# Reading a nanobody interface on copper resistance protein C

Welcome. The target today is copper resistance protein C from Alphaproteobacteria, and the sequence may be a single domain of it. The binder is a nanobody.

Target sequence: MMTRFMYLALAAALGTAVATSALAHSSKETTSPPDGSTVAQSPDAIVMTFDAPMRITLIQVTGQDGTDYPVTRTDNMAPSKTFQAVPAALPDGSYTVNWRGLAEDGHAMDGSFTFSVGN

Starting nanobody: QVQLVETGGGLVQAGGSLRLSCVASGGTFKSLWMGWFRQAPGKERDFVAGINMAGGSTYYQDSVKGRFTISRDNAKNTVYLQMNSLKPEDTAVYYCKALVLDLGSLGRIDRVWGRGTLVTVSS

Computed backbone of the complex, before any changes:
């Protein structure tokens, strides 16, 4: 019985069904700032790393009172395993990064992560 | 097109309680953040409370901390504001705000306001 992992992985590899982003449309990302973390000061960059190339179509940063903070991107909406953008200066507080993108097969995905700026 | 409808406003005596509700509906969307603002006569609209819809973390203006509680029901795209120990200074029109991801779009977040509900707190 082949286990459907997270989404559409069809792998003959036994014990490692990890092709999640390329074929499985993984929404899991590794982030900087790390999800749930606190950083001492406003980050110079927001970085998301995916298991497979992702075309990020939206990134948005929201403060805890619902304020939008601008994000400057330089990726020209190209697919990449690593997405990077420059946020505006963020005051001390908690933030949610929201994103949406297209996986390699063209289907849409979305996700979010959080971090705090303190001290 | 997402719309917000507030309910639960009314007249209440000082020391009383009210519970406001705000329902987001219309189209295919995911609520990212929802919150409450209020505008007293002759004043600017002020933030009251907000909630991250995914993680459930909350944030309050200092003047309502301990008296007001924001909560969510993600399945209904609804937030609530439980207002206890109401004071005449809490008299205002209360507005709901939401940040929503339009799921029929690849890159749009819509910022939506409700029409407001009046809360009057009498002495």
């Amino acid at each position: 019985m082949m286990t459907r992992f997270m989404y559409l992985a069809l792998a003959a590899a036994l014990g490692t069904a990890v092709a999640t982003s390329a074929l499985a449309h993984s929404s899991k990302e590794t982030t900087s700032p790390p999800d749930g973390s606190t950083v001492a000061q406003s980050p110079d960059a927001i970085v998301m790393t995916f298991d497979a190339p992702m075309r990020i179509t939206l990134i948005q940063v929201t403060g805890q009172d619902g304020t939008d903070y601008p994000v400057t991107r330089t990726d020209n909406m190209a697919p990449s395993k690593t997405f990077q953008a420059v946020p505006a200066a963020l005051p001390d507080g908690s933030y949610t990064v929201n994103w949406r993108g297209l996986a390699e097969d063209g289907h849409a995905m979305d996700g979010s992560f959080t971090f705090s700026v303190g001290n | 097109q997402v719309q917000l409808v507030e309910t639960g406003g009314g007249l209440v005596q000082a020391g009383g309680s009210l519970r406001l509700s705000c329902v987001a509906s219309g189209g295919t969307f995911k609520s990212l953040w929802m919150g409450w603002f209020r505008q007293a006569p002759g004043k600017e609209r002020d933030f009251v409370a907000g909630i991250n819809m995914a993680g459930g973390s909350t944030y309050y203006q200092d003047s309502v901390k301990g008296r007001f509680t924001i909560s969510r029901d993600n399945a209904k795209n609804t937030v609530y504001l439980q207002m206890n120990s109401l004071k005449p200074e809490d008299t205002a029109v209360y507005y709901c705000k939401a940040l929503v991801l339009d799921l029929g779009s690849l890159g749009r977040i819509d910022r939506v306001w409700g029409r407001g509900t009046l809360v009057t707190v009498s002495s």

Numbering runs sequentially along each chain, so the nanobody numbers follow no antibody scheme.

Every structure and every verdict here is computed, not measured: a verdict on binding is a prediction that rests on how a modeled interface scores.

Now the site. On the target it is mostly strand surface, from T57 to D68, S94 to L102 and A108 to T114, with Q64 and D65 in a loop. It mixes greasy spots (L58, L102), polar side chains (Q60, T62, T96, N98), acids (D65, D68, D110) and one base, R100.

The starting nanobody meets it with all three CDRs. In CDR1, K30 forms a salt bridge with target D110, L32 rests on N98, and W33 covers D65 and G66 while its side chain hydrogen-bonds to the backbone of Q64. In CDR2, N52 hydrogen-bonds to T96 and Y59 lies against Q64 and D65. Framework F47 also touches D65. CDR3 supplies the rest, from K97 to R111.

Each step is compared with the running best, which at first is this starting design.

## Step 1: L106S/R108G

Both swaps are in CDR3. L106 contacts target T57 with its side chain and hydrogen-bonds to it through its own backbone. R108 only grazes target L58. The swaps put a small polar serine at 106 and remove the side chain at 108.

The pair is predicted to be strongly deleterious, and the running best stays as it was. The model offers no reliable placement for this variant, so there are no new contacts to read. A likely factor is the loss of leucine's greasy bulk, though the two swaps are not separated.

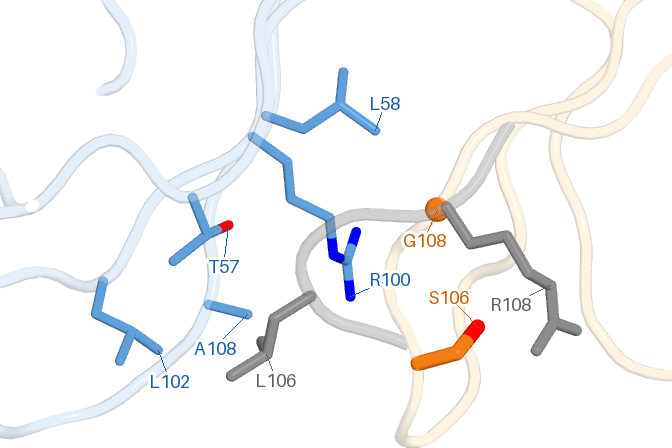
Close-up of L106S/R108G laid onto the earlier design's pose, with old side chains in gray, new ones in orange, and target residues T57, L58, R100, L102 and A108 in blue. These views use one predicted model apiece and draw its polar contacts as dashes; a bond that most other predictions lack is treated as absent in the text.

## Step 2: L99I/S105G

Again in CDR3, L99 sits against target T62, and S105 makes a backbone hydrogen bond to target R100. L99I keeps a greasy side chain but changes its shape; S105G removes a small polar one.

In the prediction this double swap comes out behind, and it is not carried forward. Yet I99 still touches T62 and adds G66, while G105 keeps the backbone bond to R100. The listed contacts do not explain the loss.

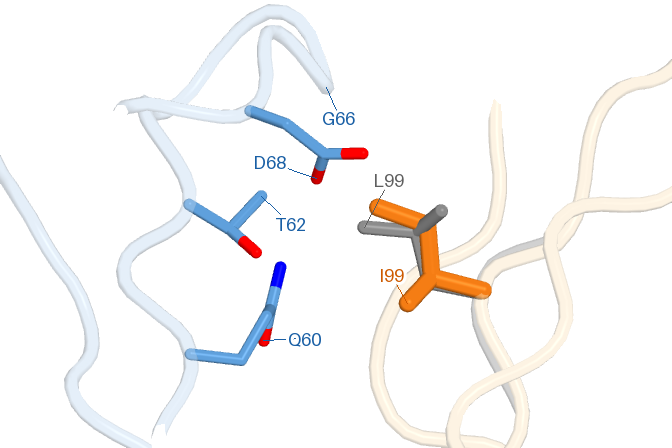
Close-up of L99I with target residues Q60, T62, G66 and D68.

## Step 3: L32Y/L106S

L32, in CDR1, rests on target N98. L32Y swaps it for a larger aromatic residue with a hydroxyl group. L106S returns, again replacing the leucine that holds T57.

The combination is computed to be highly unfavorable, so the running best is unchanged. No dependable pose comes back, and the new contacts remain unknown. Serine's small, polar side chain may again be part of the problem at 106, but the result cannot say how much L32Y contributes.

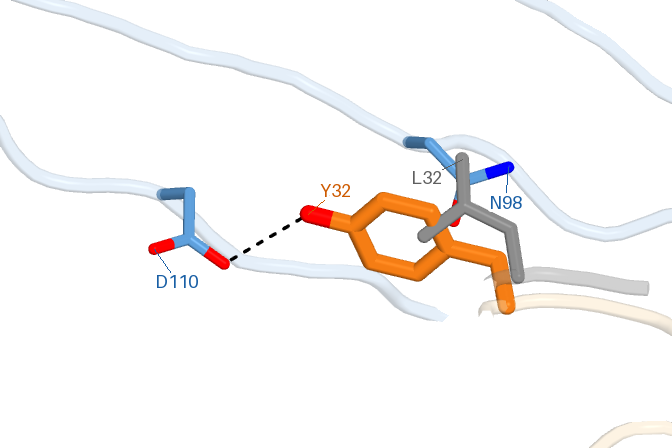
Close-up of L32Y with target residues N98 and D110.

## Step 4: K30D/L106D

K30, in CDR1, forms the salt bridge with target D110. K30D reverses its charge. In CDR3, L106D puts an acid where leucine meets T57.

This variant falls far behind in the prediction, and neither swap is kept. The model cannot place it with confidence. The simplest inference is electrostatic: an acid at 30 would face target D110 with like charge, where lysine offered the opposite one. L106D may hurt as well, and the two effects remain tangled.

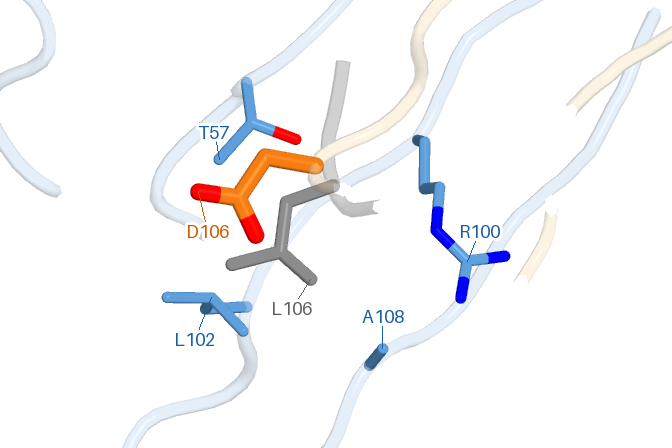
Close-up of L106D laid onto the earlier design's pose, with target residues T57, R100, L102 and A108.

## Step 5: Y59N/I109A

Y59, in CDR2, lies against target Q64 and D65. I109, late in CDR3, covers target L58 and Q60. Y59N exchanges an aromatic ring for a short polar side chain, and I109A trims a greasy side chain to a methyl group.

Together they are predicted to be severely deleterious; the running best stands. The pose is too uncertain to give new contacts. Both swaps remove bulk from places that touch the target, which probably matters, but the blame cannot be divided.

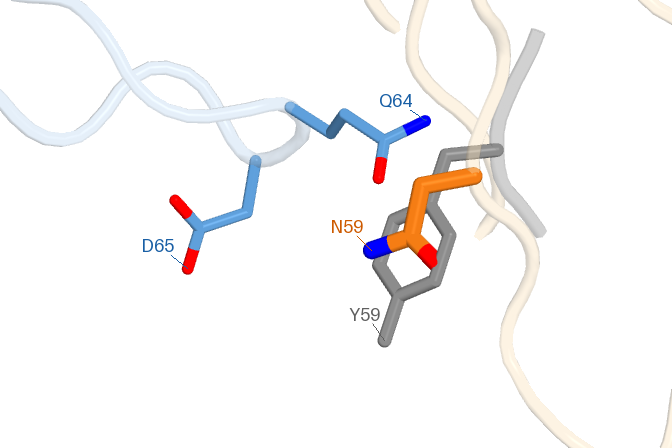
Close-up of Y59N with target residues Q64 and D65.

## Step 6: Y59E/S105P

The same tyrosine changes again, this time to an acid, still beside target Q64 and D65. In CDR3, S105P replaces the serine whose backbone hydrogen-bonds to target R100.

The prediction puts this pair far behind, and the running best holds. There is no trustworthy pose to inspect. Glutamate lacks tyrosine's ring and carries the same charge as D65, a plausible handicap, though S105P could be costly too.

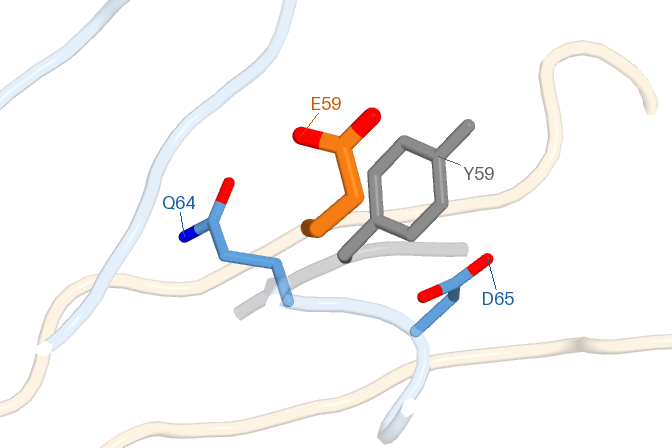
Close-up of Y59E with target residues Q64 and D65.

## Step 7: L99K/L106V

Back to two CDR3 leucines. L99 touches target T62, and L106 holds T57 by side-chain contact and a backbone hydrogen bond. L99K introduces a long, positively charged side chain; L106V keeps a greasy one but shortens it.

This pair is computed to be favorable and becomes the new running best, so both swaps are carried forward. K99 still touches T62, adds G66 and a hydrogen bond to its backbone, and forms a salt bridge with target D68. V106 keeps contact with T57 but loses the backbone bond, as does L103 with R100. The new charge pairing with D68 is a reasonable explanation for the gain, although L106V came along with it.

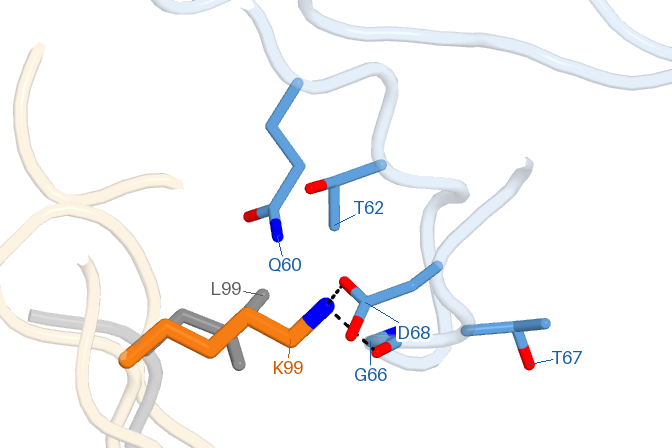
Close-up of L99K with target residues Q60, T62, G66, T67 and D68.

## Step 8: G50S/Y59N

Both swaps are in CDR2. G50 just grazes target Q64, and Y59 still covers Q64 and D65. G50S adds a small hydroxyl side chain, while Y59N takes the aromatic ring away.

The outcome is predicted to be heavily deleterious, and the step 7 design remains the running best. S50 does gain a hydrogen bond to the backbone of Q64, but W33 loses its own there. N59 keeps Q64 and gives up D65. Losing tyrosine's large ring probably costs more than the new serine bond returns, though the swaps are not tested apart.

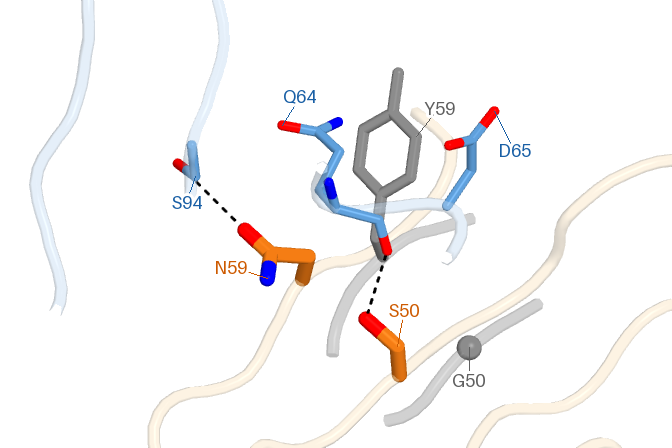
Close-up of Y59N and G50S with target residues Q64, D65 and S94.

## Step 9: L103E/R111W

In CDR3, L103 now merely brushes target R100, while R111 forms a salt bridge with target D68. L103E adds a negative charge; R111W replaces a positive charge with a large neutral aromatic.

The pair is computed to be deeply unfavorable and goes no further. Without a dependable pose, its contacts stay unknown. Tryptophan cannot replace arginine's charge opposite D68, which may account for part of the drop; the share due to L103E is unclear.

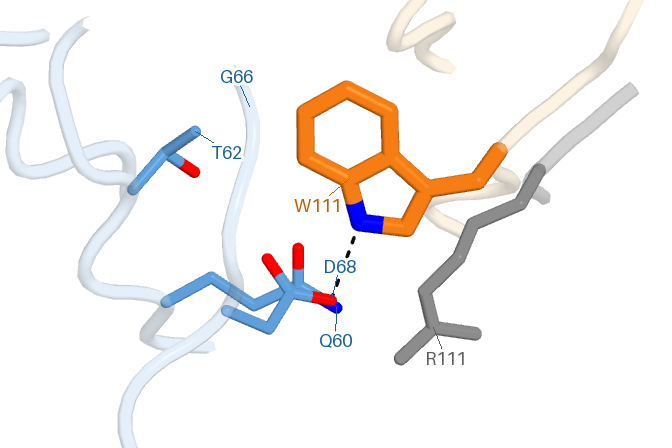
Close-up of R111W with target residues Q60, T62, G66 and D68.

## Step 10: N52Q/M53L

In CDR2, N52 hydrogen-bonds to target T96, and its neighbor M53 has no steady contact with the target. N52Q keeps the same amide group on a longer side chain. M53L trades one greasy residue for another.

These swaps come out ahead in the prediction and join the running best. Q52 keeps T96 and adds hydrogen bonds to the backbone of T62 and G63. L53 still has no steady contact, while W33 now reaches T62. Glutamine's extra length is the likely reason, with a possible indirect effect from M53L left open.

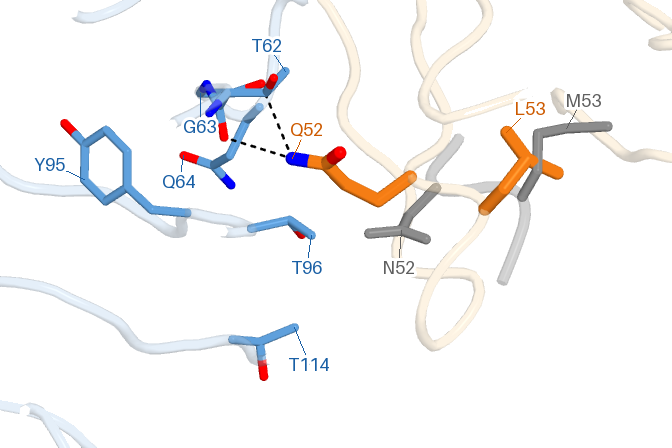
Close-up of N52Q/M53L with target residues T62, G63, Q64, Y95, T96 and T114.

## Step 11: G50S/R111G

G50S appears again, at the glycine that skims target Q64. In CDR3, R111 holds target D68 by contact and a salt bridge, and also hydrogen-bonds to Q60. R111G removes that whole side chain.

This one is predicted to be deleterious, and the running best does not change. S50 again gains a hydrogen bond to the backbone of Q64, but G111 has no steady contact. W33 loses T62, and K99 trades its hydrogen bond to T62 for contact with G66. Loss of the positive charge facing D68 is the plausible main cost.

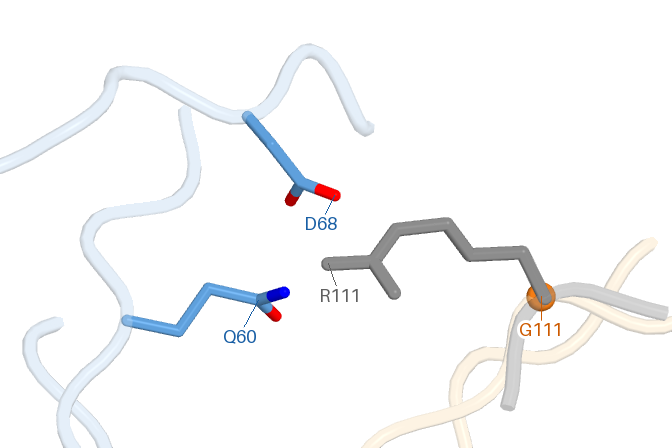
Close-up of R111G with target residues Q60 and D68.

## Step 12: W33F/Y59G

W33, in CDR1, touches target T62, D65 and G66 and hydrogen-bonds to the backbone of Q64. Y59, in CDR2, covers Q64 and D65. W33F leaves a smaller aromatic; Y59G leaves no side chain.

By a wide margin, the variant comes out behind in the prediction, and both swaps are dropped. F33 retains only D65 and G66, and G59 barely meets Q64. Q52 loses its bonds to T62 and T96, and K99 exchanges contact with T62 for a hydrogen bond to Q60. A new backbone bond from T58 to Q64 does not make up for this. Less aromatic surface is the likely cause, shared in unknown proportion.

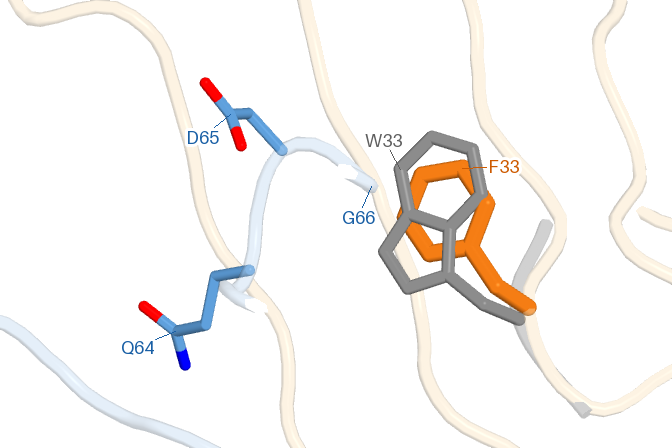
Close-up of W33F, the old binder laid onto the new pose, with target residues Q64, D65 and G66.

## Step 13: V100L/V106L

Both swaps lengthen a greasy CDR3 side chain. V100 has no steady contact with the target. V106 lightly grazes target T57, R100 and L102, and V106L restores the leucine of the starting design.

The pair is predicted to be beneficial and becomes the running best. L100 still has no steady contact. L106 touches T57 and L102, and its backbone again hydrogen-bonds to T57. Leucine's greater reach over greasy L102 suits the result, but V100L may contribute in ways the contacts do not show.

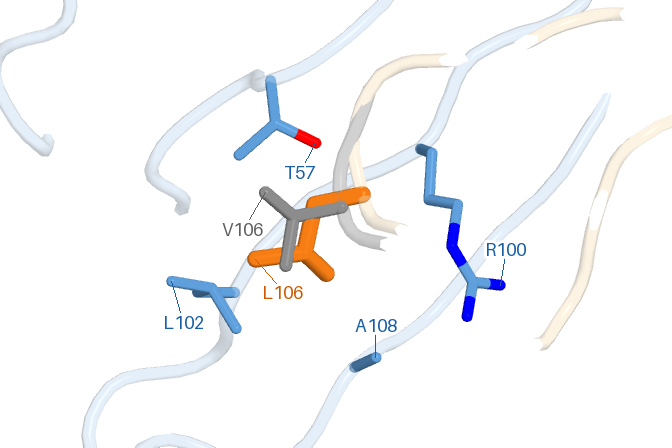
Close-up of V106L with target residues T57, R100, L102 and A108.

## Step 14: L106N/R108F

L106 now holds target T57 and L102, while R108 only skims L58. L106N offers a polar amide instead of a greasy side chain; R108F replaces a charge with an aromatic ring.

The verdict is computed to be unfavorable, and the running best remains. N106 has no steady contact, and F108 still only skims L58. L101 loses R100, and L103 and S105 lose their backbone bonds to it, with D102 gaining one. A polar side chain probably suits the area near L102 poorly.

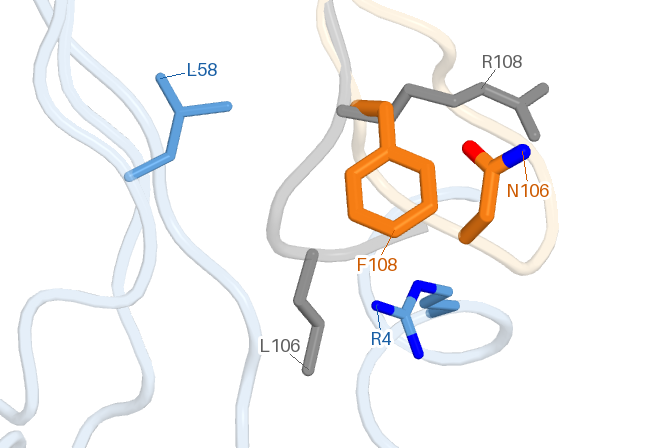
Close-up of L106N/R108F, the old binder laid onto the new pose, with target residues R4 and L58.

## Step 15: L106D/G107T

L106, still touching T57 and L102, gives way to an acid. Next to it, G107 lightly grazes target T57 and L58, and G107T adds a small branched side chain.

The pair is predicted to be deleterious, so the running best is kept. D106 preserves the backbone bond and the contact with T57 but loses L102. T107 now touches T57, and D102 gains a backbone bond to R100. A charged group is a poor match for greasy L102, which may outweigh the added contacts.

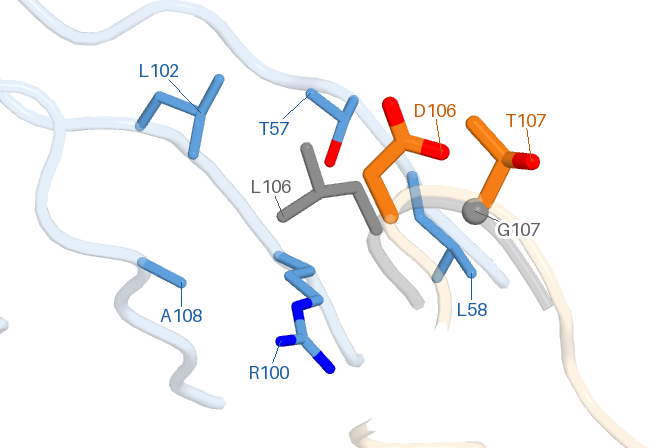
Close-up of L106D/G107T with target residues T57, L58, R100, L102 and A108.

## Step 16: S105Y/R108G

S105 makes a backbone hydrogen bond to target R100, and R108 skims L58. S105Y brings in a much larger side chain, while R108G removes one.

In the prediction the variant comes out behind, and neither swap survives. Y105 has no steady contact and G108 still only skims L58. D102 and G104 gain backbone bonds to R100, but L106 loses both its contact with T57 and its backbone bond there. The bulk of tyrosine may disturb the loop around L106.

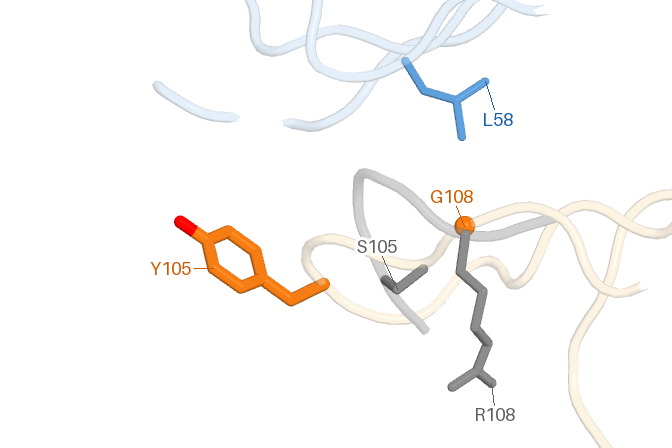
Close-up of S105Y/R108G with target residue L58.

## Step 17: G50W/L101G

G50, in CDR2, skims target Q64. L101, in CDR3, touches target R100 and D110. G50W adds a large aromatic side chain, and L101G removes a greasy one.

The pair is computed to be extremely unfavorable, and the running best is untouched. With no reliable pose, the new contacts cannot be described. Missing bulk at 101 and excess bulk at 50 are both plausible costs.

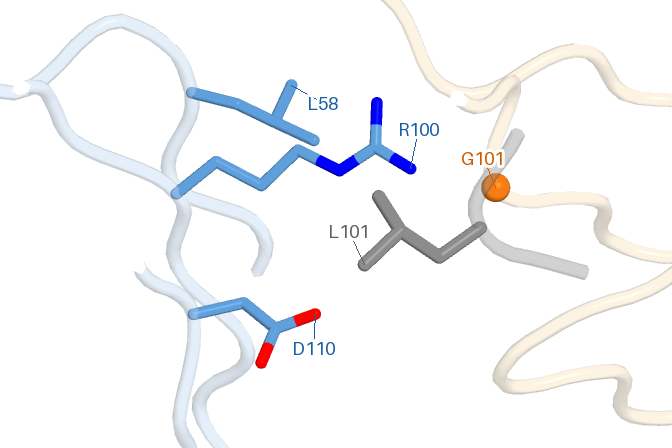
Close-up of L101G with target residues L58, R100 and D110.

## The best design and its lessons

The overall best is the running best from step 13. Compared with the start, it carries N52Q, M53L, L99K and V100L, with leucine back at 106. It is predicted to be far better than the starting design, and the model places its interface with confidence.

Final nanobody: QVQLVETGGGLVQAGGSLRLSCVASGGTFKSLWMGWFRQAPGKERDFVAGIQLAGGSTYYQDSVKGRFTISRDNAKNTVYLQMNSLKPEDTAVYYCKAKLLDLGSLGRIDRVWGRGTLVTVSS

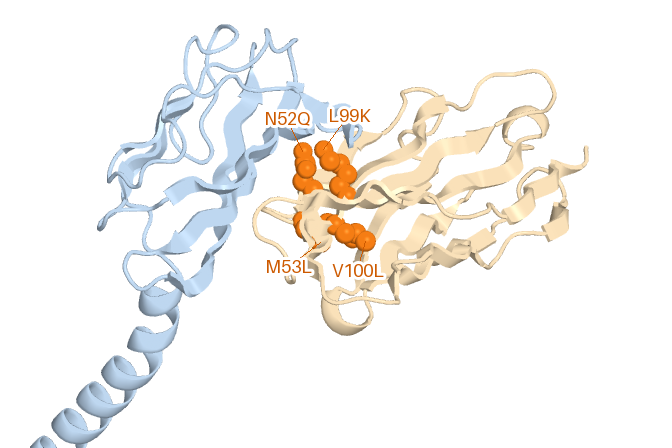
The whole final complex, with the target in pale blue, the binder in pale orange, and side chains that differ from the start as orange spheres.

So what does this target want from a binder? The predictions favor positive charge facing its acids: K99 and R111 toward D68, and K30 toward D110. Swaps that remove or reverse the charge at 111 or 30 all lose, though always with a partner swap.

Around Q64 and D65, they favor broad aromatics, W33 and Y59. Asparagine, glutamate and glycine at 59 all come with large predicted losses, again never alone. At 52, a long amide that reaches T62, G63 and T96 looks best, while 50 seems better left as glycine: serine's extra hydrogen bond never accompanies a win.

In CDR3, the predictions favor greasy side chains at 101, 106 and 109, near R100, T57, L102 and L58. At 106, serine, aspartate and asparagine always sit in losing pairs, while valine and leucine each appear in a winning one. Position 105 is best left as serine, whose backbone holds R100, since glycine, proline and tyrosine all appear in losing pairs.

The advice, then, is to match the acids with positive charge, keep the aromatics broad, keep 106 greasy, and not to count a new hydrogen bond as a gain until the rest of the interface has been checked.